# Redesigning a minibinder against a Thermogladius exosome protein

Target, an exosome protein from Thermogladius: MERGRKEEVKLGVKEVEVSTHCHATEDCSRVLVALHNVIPAELRDRVRVEEEDLEGFYGNRIKVMKIRVGEKGVLENILRNLGKTDRSLLNASLDLRFDGRTGRFFIRLDKQSLFQGKFVLNDADDVVKVVVHFKGLKNVNELRSLLDSIPGE

Starting binder, 67 residues: GLSEEDRFRLYNFFDYWYDYYRSRGADLDEFARAFRPTLRELAADGVFSEEEAEELFEAYLEAERRQ

A model of the two together, with the target as the first chain:
């Protein structure tokens, strides 16, 4: 009974957007693998990759690749697979990553590591960016409680 | 205590967030004061001791001052 209430309150995920760029110098099939590896295996057949071709500041071609998923399982997958150090860094910086006005929370993951199936936090420009949009989550303390309920490695 | 990998990860963590604060007009002292709560949270889960986290942060700040 009490466990059931906690589960219903804990994960009000409206959408998870997972996105990255494939630069002209990169193999986009490898970048696409990195993007898909964020998605739990059981969901991969049910997601669609949205692609858009852009022109960078210097005229170079960039392909933007996105997956949008209305499943809490994506966030849970990331948190289960982050190592202890990365989970600690993430948890310490929640107030810097969460916008309480929009209910959006972001995580940046290392692109090369993801290609190899490893989840490594990488706060940098060229990453796989994860944006989690929550329903009704209004402050960092609620977010912290929610994330604490999902075990890491 | 910390492994070389963990020290590198903390350095990059501090450097990313200092760059974030700096882009919003903060100097290093303002960043250091504003970042103290985050540093304390970093120690809360027992992965890093408060002393280790503080030592690394002070070393980072000192290195930045010399630039």

The target site comprised a helical stretch from Lys84 to Arg97 and a loop from Val120 to Asp125, with Arg108 and Arg144 nearby. The binder met it mainly through helices 1 and 2. Below, residues numbered 84 or higher belong to the target, and all others to the binder. All structures and binding effects came from computation, not measurement.

## 1. F35Y/D45N/V47I

In helix 2, Phe35 grazed Leu96 and Asp45 hydrogen-bonded to Ser88, which the loop residue Val47 also touched. The F35Y/D45N/V47I variant was predicted to lose affinity relative to the starting design. It had no reliable placement on the target, so the cause stayed unclear, and the starting design remained the current lead.

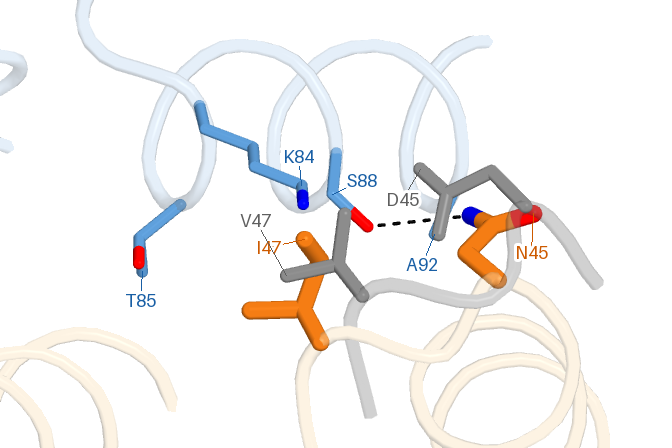
V47I and D45N near Lys84, Thr85, Ser88 and Ala92, with old side chains gray, new ones orange and target residues blue. Throughout, dashed lines are the polar contacts of just the one model drawn; only those that persist from model to model count as bonds in the text.

## 2. R9S/E41M/F48Y

Arg9 in helix 1 formed a salt bridge with Asp86 and a hydrogen bond to the Leu121 backbone. Glu41 in helix 2 lay against Ala92, and the loop residue Phe48 brushed Thr85 and Ser88. R9S/E41M/F48Y amounted to a predicted downgrade to binding. No dependable complex emerged, though losing the Arg9 charge pair may have contributed.

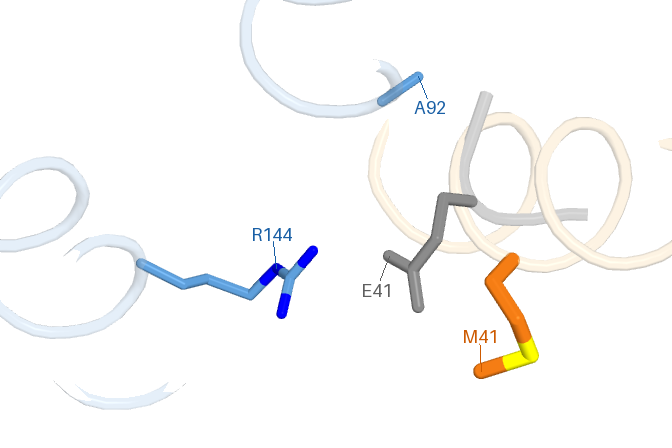
E41M laid onto the earlier design's pose, beside Ala92 and Arg144.

## 3. Y16Q/V47L

Tyr16 in helix 1 rested on Asp123, and Val47 on Ser88. Carrying Y16Q/V47L, the binder was modelled to bind far better and became the current lead. Gln16 hydrogen-bonded to Asn122 and the Asp123 backbone, while neighbouring Trp17 gained a hydrogen bond to Asp123. Leu47 reached Lys84 and Thr85 as well as Ser88. An amide plausibly suited the polar loop, and leucine offered more reach, but their contributions were not separated.

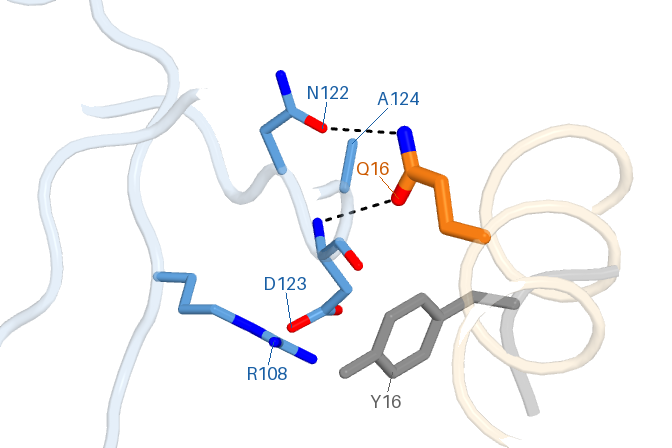
Y16Q with Arg108, Asn122, Asp123 and Ala124.

## 4. Q16H/L47V

Gln16 engaged Asn122 and Asp123, while Leu47 covered Lys84, Thr85 and Ser88. For the Q16H/L47V variant, predicted binding deteriorated sharply. His16 kept the backbone bond but lost Asn122, Val47 lost Thr85, and Trp17 let go of Asp123. Histidine's rigid ring probably could not reproduce glutamine's geometry, although the shorter valine may share the blame.

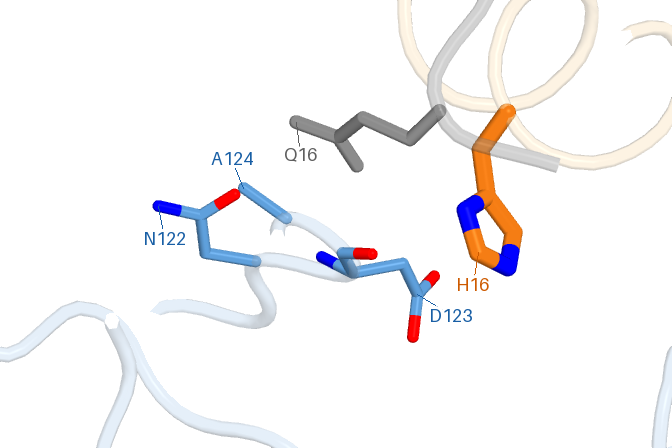
Q16H beside Asn122, Asp123 and Ala124.

## 5. E41D

Glu41 touched Ala92 and formed a salt bridge with Arg144. The computed result for E41D was much weaker binding. Asp41 retained both contacts, but its shorter side chain placed the carboxylate near Asp95, suggesting repulsion between the acids.

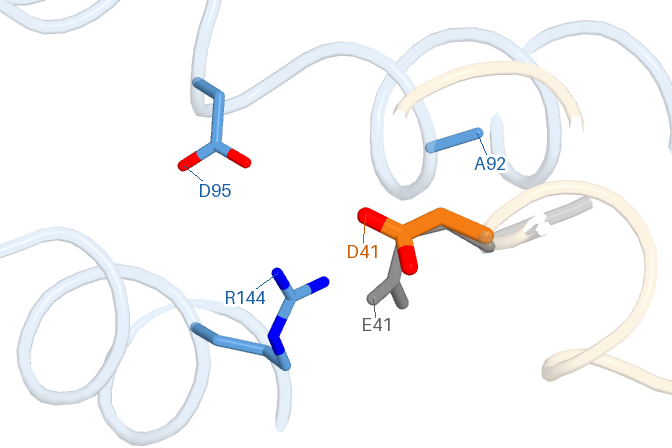
E41D among Ala92, Asp95 and Arg144.

## 6. L10Q

Leu10 in helix 1 made only glancing contact with Leu89. The L10Q variant was predicted to lose much of its affinity. No convincing bound arrangement was found. Leucine may have supported the binder's own hydrophobic packing, a role that a polar amide fills poorly.

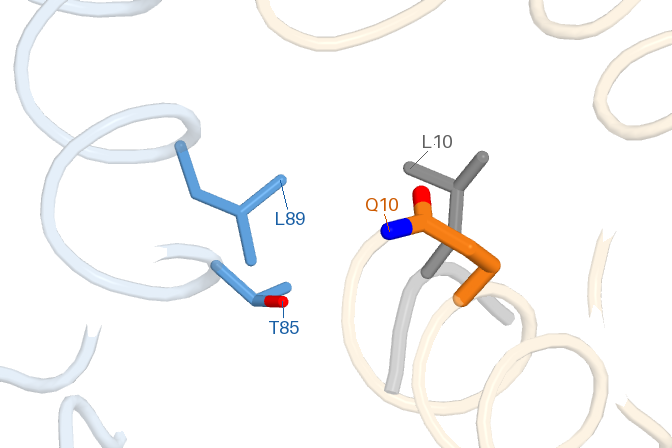
L10Q laid onto the earlier design's pose, near Thr85 and Leu89.

## 7. F13I/E41L

Phe13 in helix 1 sat against Leu89, and Glu41 contacted Ala92 and Arg144. F13I/E41L was a large downgrade to modelled binding, with no trustworthy placement. Isoleucine may have covered Leu89 less well than the aromatic ring, but an effect of E41L could not be excluded.

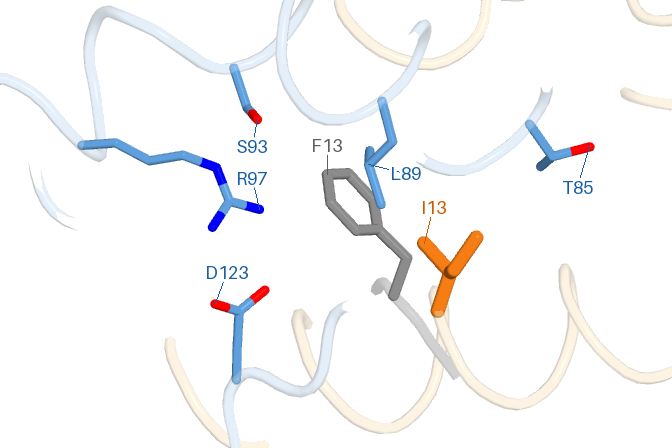
F13I with Thr85, Leu89, Ser93 and Arg97.

## 8. Y21F/D45E

Tyr21 in helix 1 skimmed Leu96, and Asp45 hydrogen-bonded to Ser88. Carrying Y21F/D45E, the binder was predicted to bind better than the current lead, and replaced it. Phe21 and Thr38 settled against Leu96, while Glu45 still touched Ser88 but now hydrogen-bonded to Asn91. Removing a hydroxyl beside leucine, extending the acid's reach, or both could explain the gain.

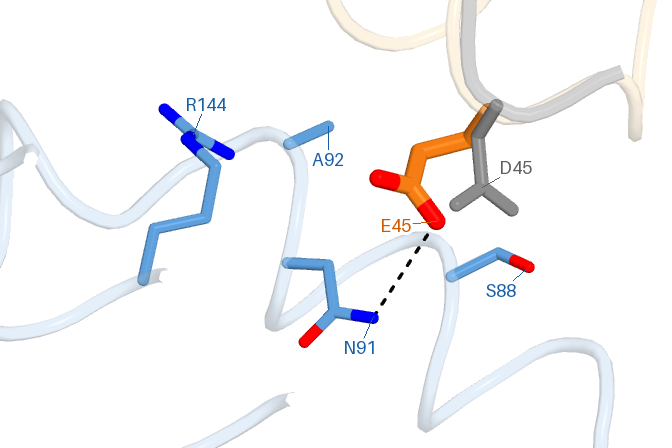
D45E near Ser88, Asn91, Ala92 and Arg144.

## 9. Y20R

Tyr20 in helix 1 leaned on Arg108. For the Y20R variant, predicted binding persisted about unchanged, and the change was not kept. Arg20 touched Arg108 and Asp123 and formed a salt bridge with Asp125, while Trp17 lost contact with Phe106. That loss and the like charge of Arg108 may have offset the new attraction.

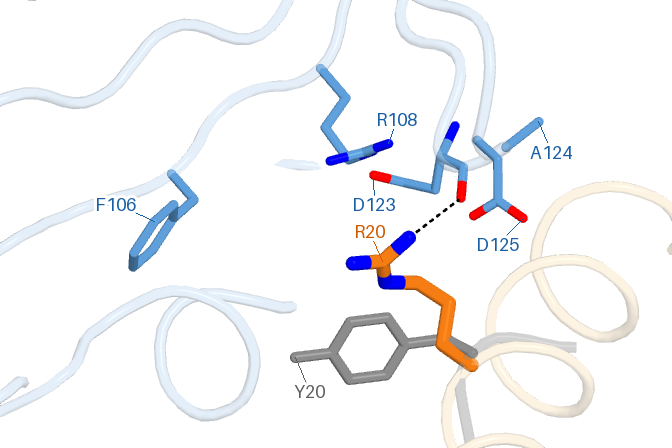
Y20R with Phe106, Arg108, Asp123 and Asp125.

## 10. Y20R/A34G

Tyr20 lay against Arg108, whereas Ala34 in helix 2 had no lasting target contact. Computation gave essentially unaltered binding for Y20R/A34G, and the current lead stayed. Arg20 again sat by both Arg108 and Asp125, and Thr38 gained a hydrogen bond to Asp95. Glycine often destabilizes helices but appeared tolerated here.

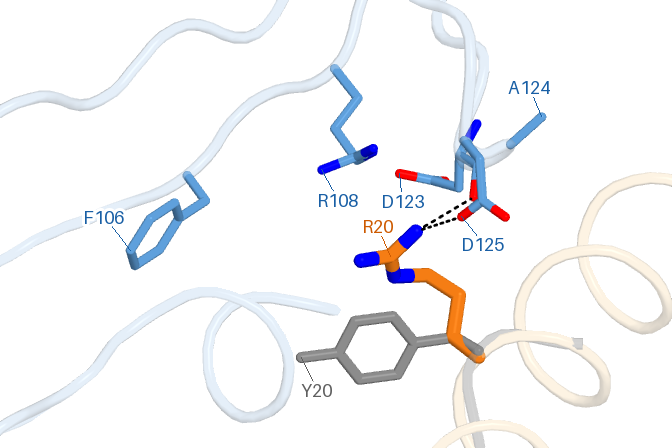
Y20R beside Arg108 and target residues Asp123 to Asp125.

## 11. N12R/Y20R/L42V

Asn12 in helix 1 had no regular target partner, Tyr20 touched Arg108, and Leu42 in helix 2 touched Leu89 and Ala92. The N12R/Y20R/L42V variant gained predicted affinity and became the current lead. Arg12 brushed Leu121 and Asn122, Arg20 met Arg108 and Asp123, and Val42 kept only Ala92. Arg9 added contact with Thr85, and Phe13 with Ser93. Since Y20R alone had been neutral, the gain presumably needed at least one other change, perhaps through added positive charge near the acidic loop or a closer fit.

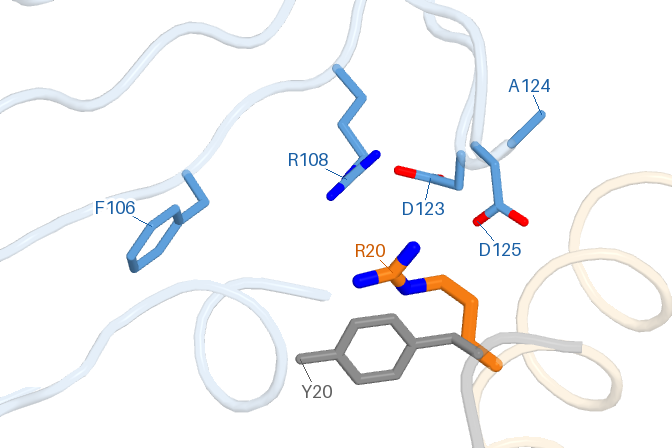
Y20R near Phe106, Arg108, Asp123 and Asp125.

## 12. D6H/F13V/V42S

Asp6 in helix 1 hydrogen-bonded to Thr85, Phe13 covered Leu89 and Ser93, and Val42 met Ala92. D6H/F13V/V42S counted as a severe downgrade to predicted binding. The binder could not be placed with confidence, possibly because too much hydrophobic surface had been removed opposite Leu89 and Ala92.

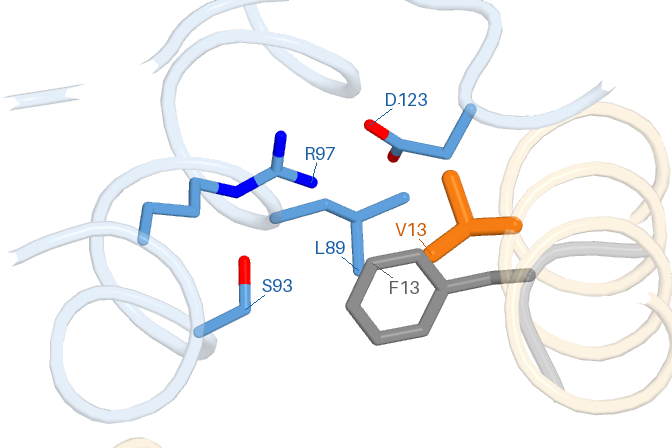
F13V with Leu89, Ser93, Arg97 and Asp123.

## 13. E41A

Glu41 rested on Ala92 and paired with Arg144. Carrying E41A, the binder was expected to bind much like the current lead, which was retained. Ala41 kept only the Ala92 contact, implying that the salt bridge contributed little.

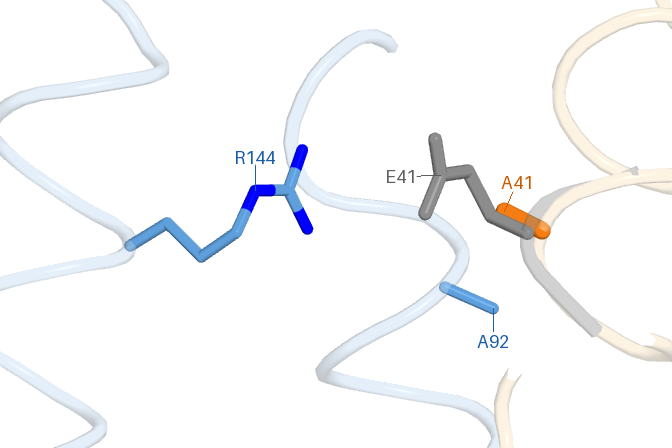
E41A beside Ala92 and Arg144.

## 14. A53L

Ala53 in helix 3 made no persistent contact with the target. For the A53L variant, predicted binding improved, making it the current lead. Leu53 also stayed off the interface. Val42 gained contact with Leu89 and Leu47 with Lys84, while Asp6 and Arg9 lost their hydrogen bonds to Thr85 and Leu121, respectively. These contacts did not clearly explain the gain; leucine may have improved packing within the binder.

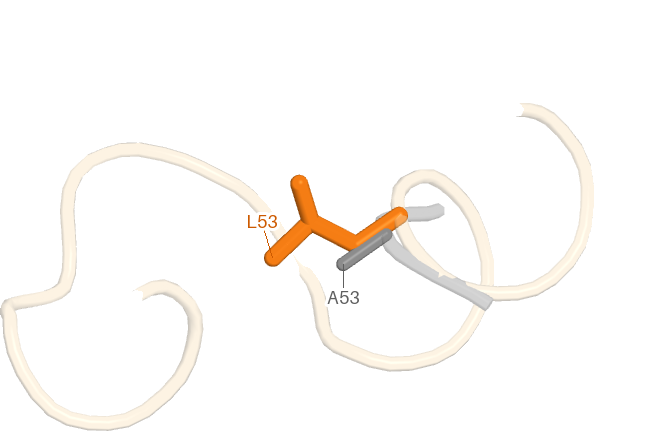
A53L, with no target residue close enough to be drawn.

## 15. W17V/R20Q

Trp17 spanned Leu96, Arg97 and Asp123, hydrogen-bonding to the last, while Arg20 touched Arg108 and paired with Asp125. Much weaker binding was computed for W17V/R20Q. Val17 reached only Leu96, Gln20 scarcely met Asp123, and both Phe35 and Thr38 lost Leu96. Removing the indole that linked the target's helix and loop was a likely cause, though it was not tested alone.

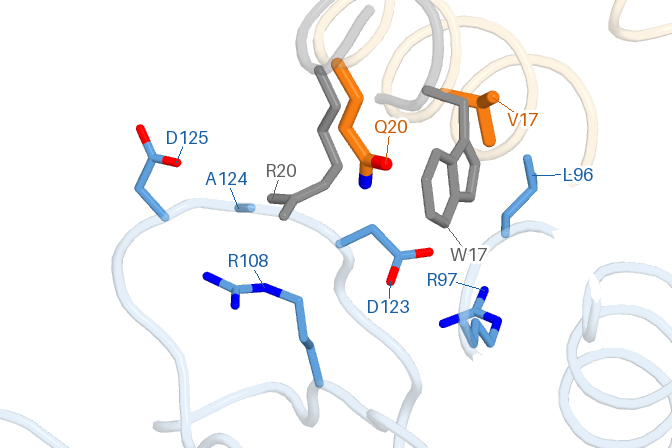
W17V and R20Q with Leu96, Arg97, Arg108, Asp123 and Asp125.

## 16. Q16Y/R20Y/F35Y

Gln16 bonded to Asn122 and Asp123, Arg20 met Arg108 and Asp125, and Phe35 lay on Leu96. The Q16Y/R20Y/F35Y variant suffered a large predicted loss of affinity, and its bound position was uncertain. Tyr20 had been acceptable earlier, so losing the Gln16 amide or adding a hydroxyl at position 35 seemed likelier causes.

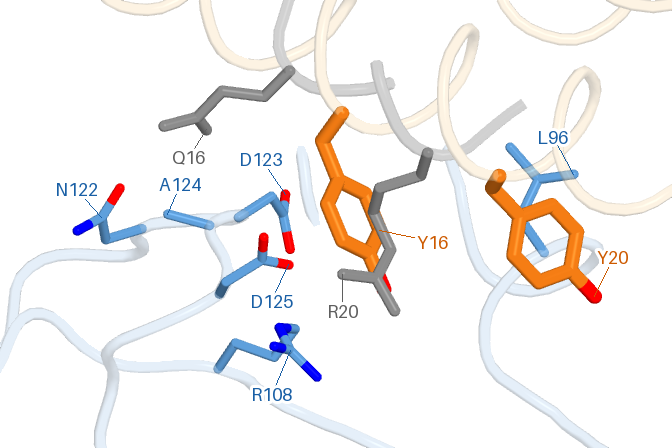
Q16Y and R20Y near Arg108, Asn122, Asp123 and Asp125.

## 17. Q16N/W17Q

Gln16 held Asn122 and the Asp123 backbone, while Trp17 contacted Leu96, Arg97 and Asp123. Q16N/W17Q represented a downgrade to computed binding. Asn16 still hydrogen-bonded to Asn122, and Gln17 to Asp123, but the backbone bond, the tryptophan's packing and the Arg20 salt bridge disappeared. The surviving hydrogen bonds apparently could not make up for those losses.

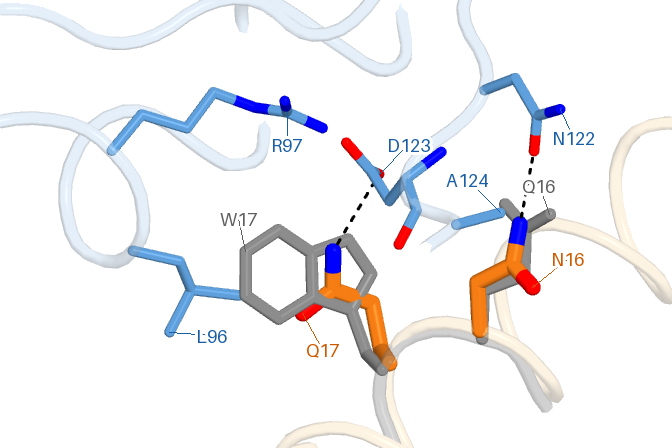
Q16N and W17Q with Leu96, Arg97, Asn122 and Asp123.

## 18. R9T/Q16I/L47M

Arg9 paired with Asp86 and touched Leu89, Gln16 bonded to the target loop, and Leu47 met Lys84 and Ser88. Carrying R9T/Q16I/L47M, the binder was predicted to bind far worse than the current lead. Thr9 lost the salt bridge, and Ile16 touched Asp123 without hydrogen bonding. Met47 kept its neighbours and added Thr85, so the missing polar interactions were the likelier explanation.

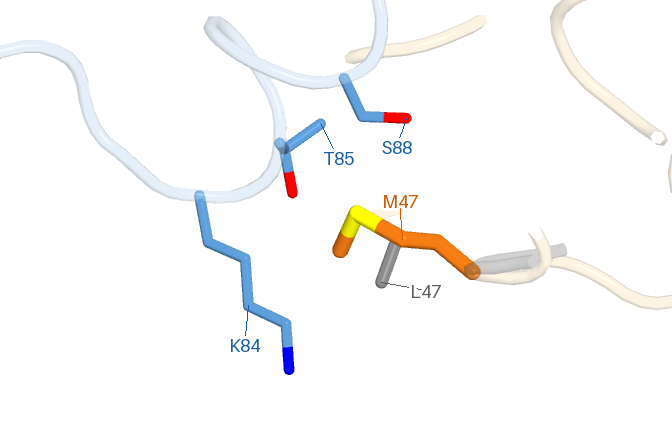
L47M beside Lys84, Thr85 and Ser88.

## 19. E41W

In the current lead, Glu41 rested on Ala92. For the E41W variant, modelled binding stayed about the same, and the change was not adopted. Trp41 lay against Ala92 and Arg144, suggesting room for bulk there but little reward for it.

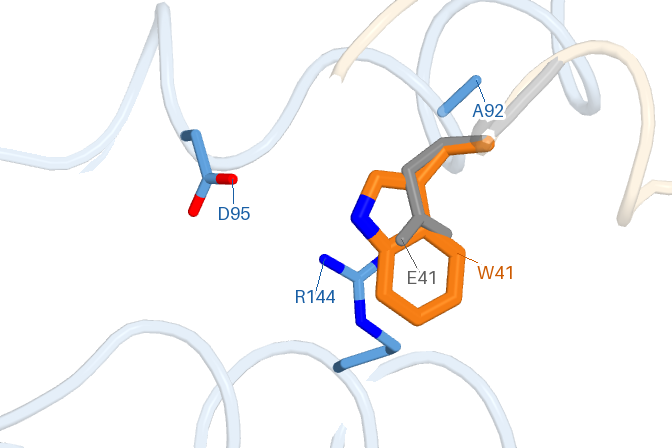
E41W among Ala92, Asp95 and Arg144.

## The final design and what the target favors

The best design was variant 14, which carried N12R/Y16Q/Y20R/Y21F/L42V/D45E/V47L/A53L. It was predicted to bind far better than the starting design, with a confidently modelled interface.

Final binder: GLSEEDRFRLYRFFDQWYDRFRSRGADLDEFARAFRPTLREVAAEGLFSEEELEELFEAYLEAERRQ

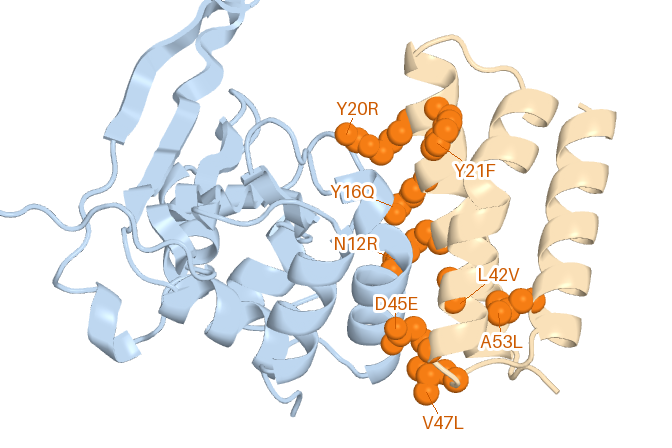
The final complex, with the target pale blue, the binder pale orange and side chains that differ from the start as orange spheres.

The predictions favor hydrophobic cover for the target's helical stretch: Phe13 and Val42 against Leu89, and Trp17, Phe21 and Phe35 around Leu96. Beside that patch they favor specific polar partners, with Arg9 for Asp86, Gln16 for Asn122 and the Asp123 backbone, and the Trp17 indole for Asp123. The longer Glu45 and Leu47 appear to suit the area around Ser88. Most of these preferences rest on combined changes, whereas single changes support leucine at positions 10 and 53, despite little or no target contact.

Position 20 accepts tyrosine or arginine, and position 41 accepts glutamate, alanine or tryptophan. The predictions disfavor aspartate at 41, close to the target's Asp95, and glutamine at 10, along with combinations that shrink Phe13 or Trp17, replace Arg9 or Gln16, or put tyrosine at 35.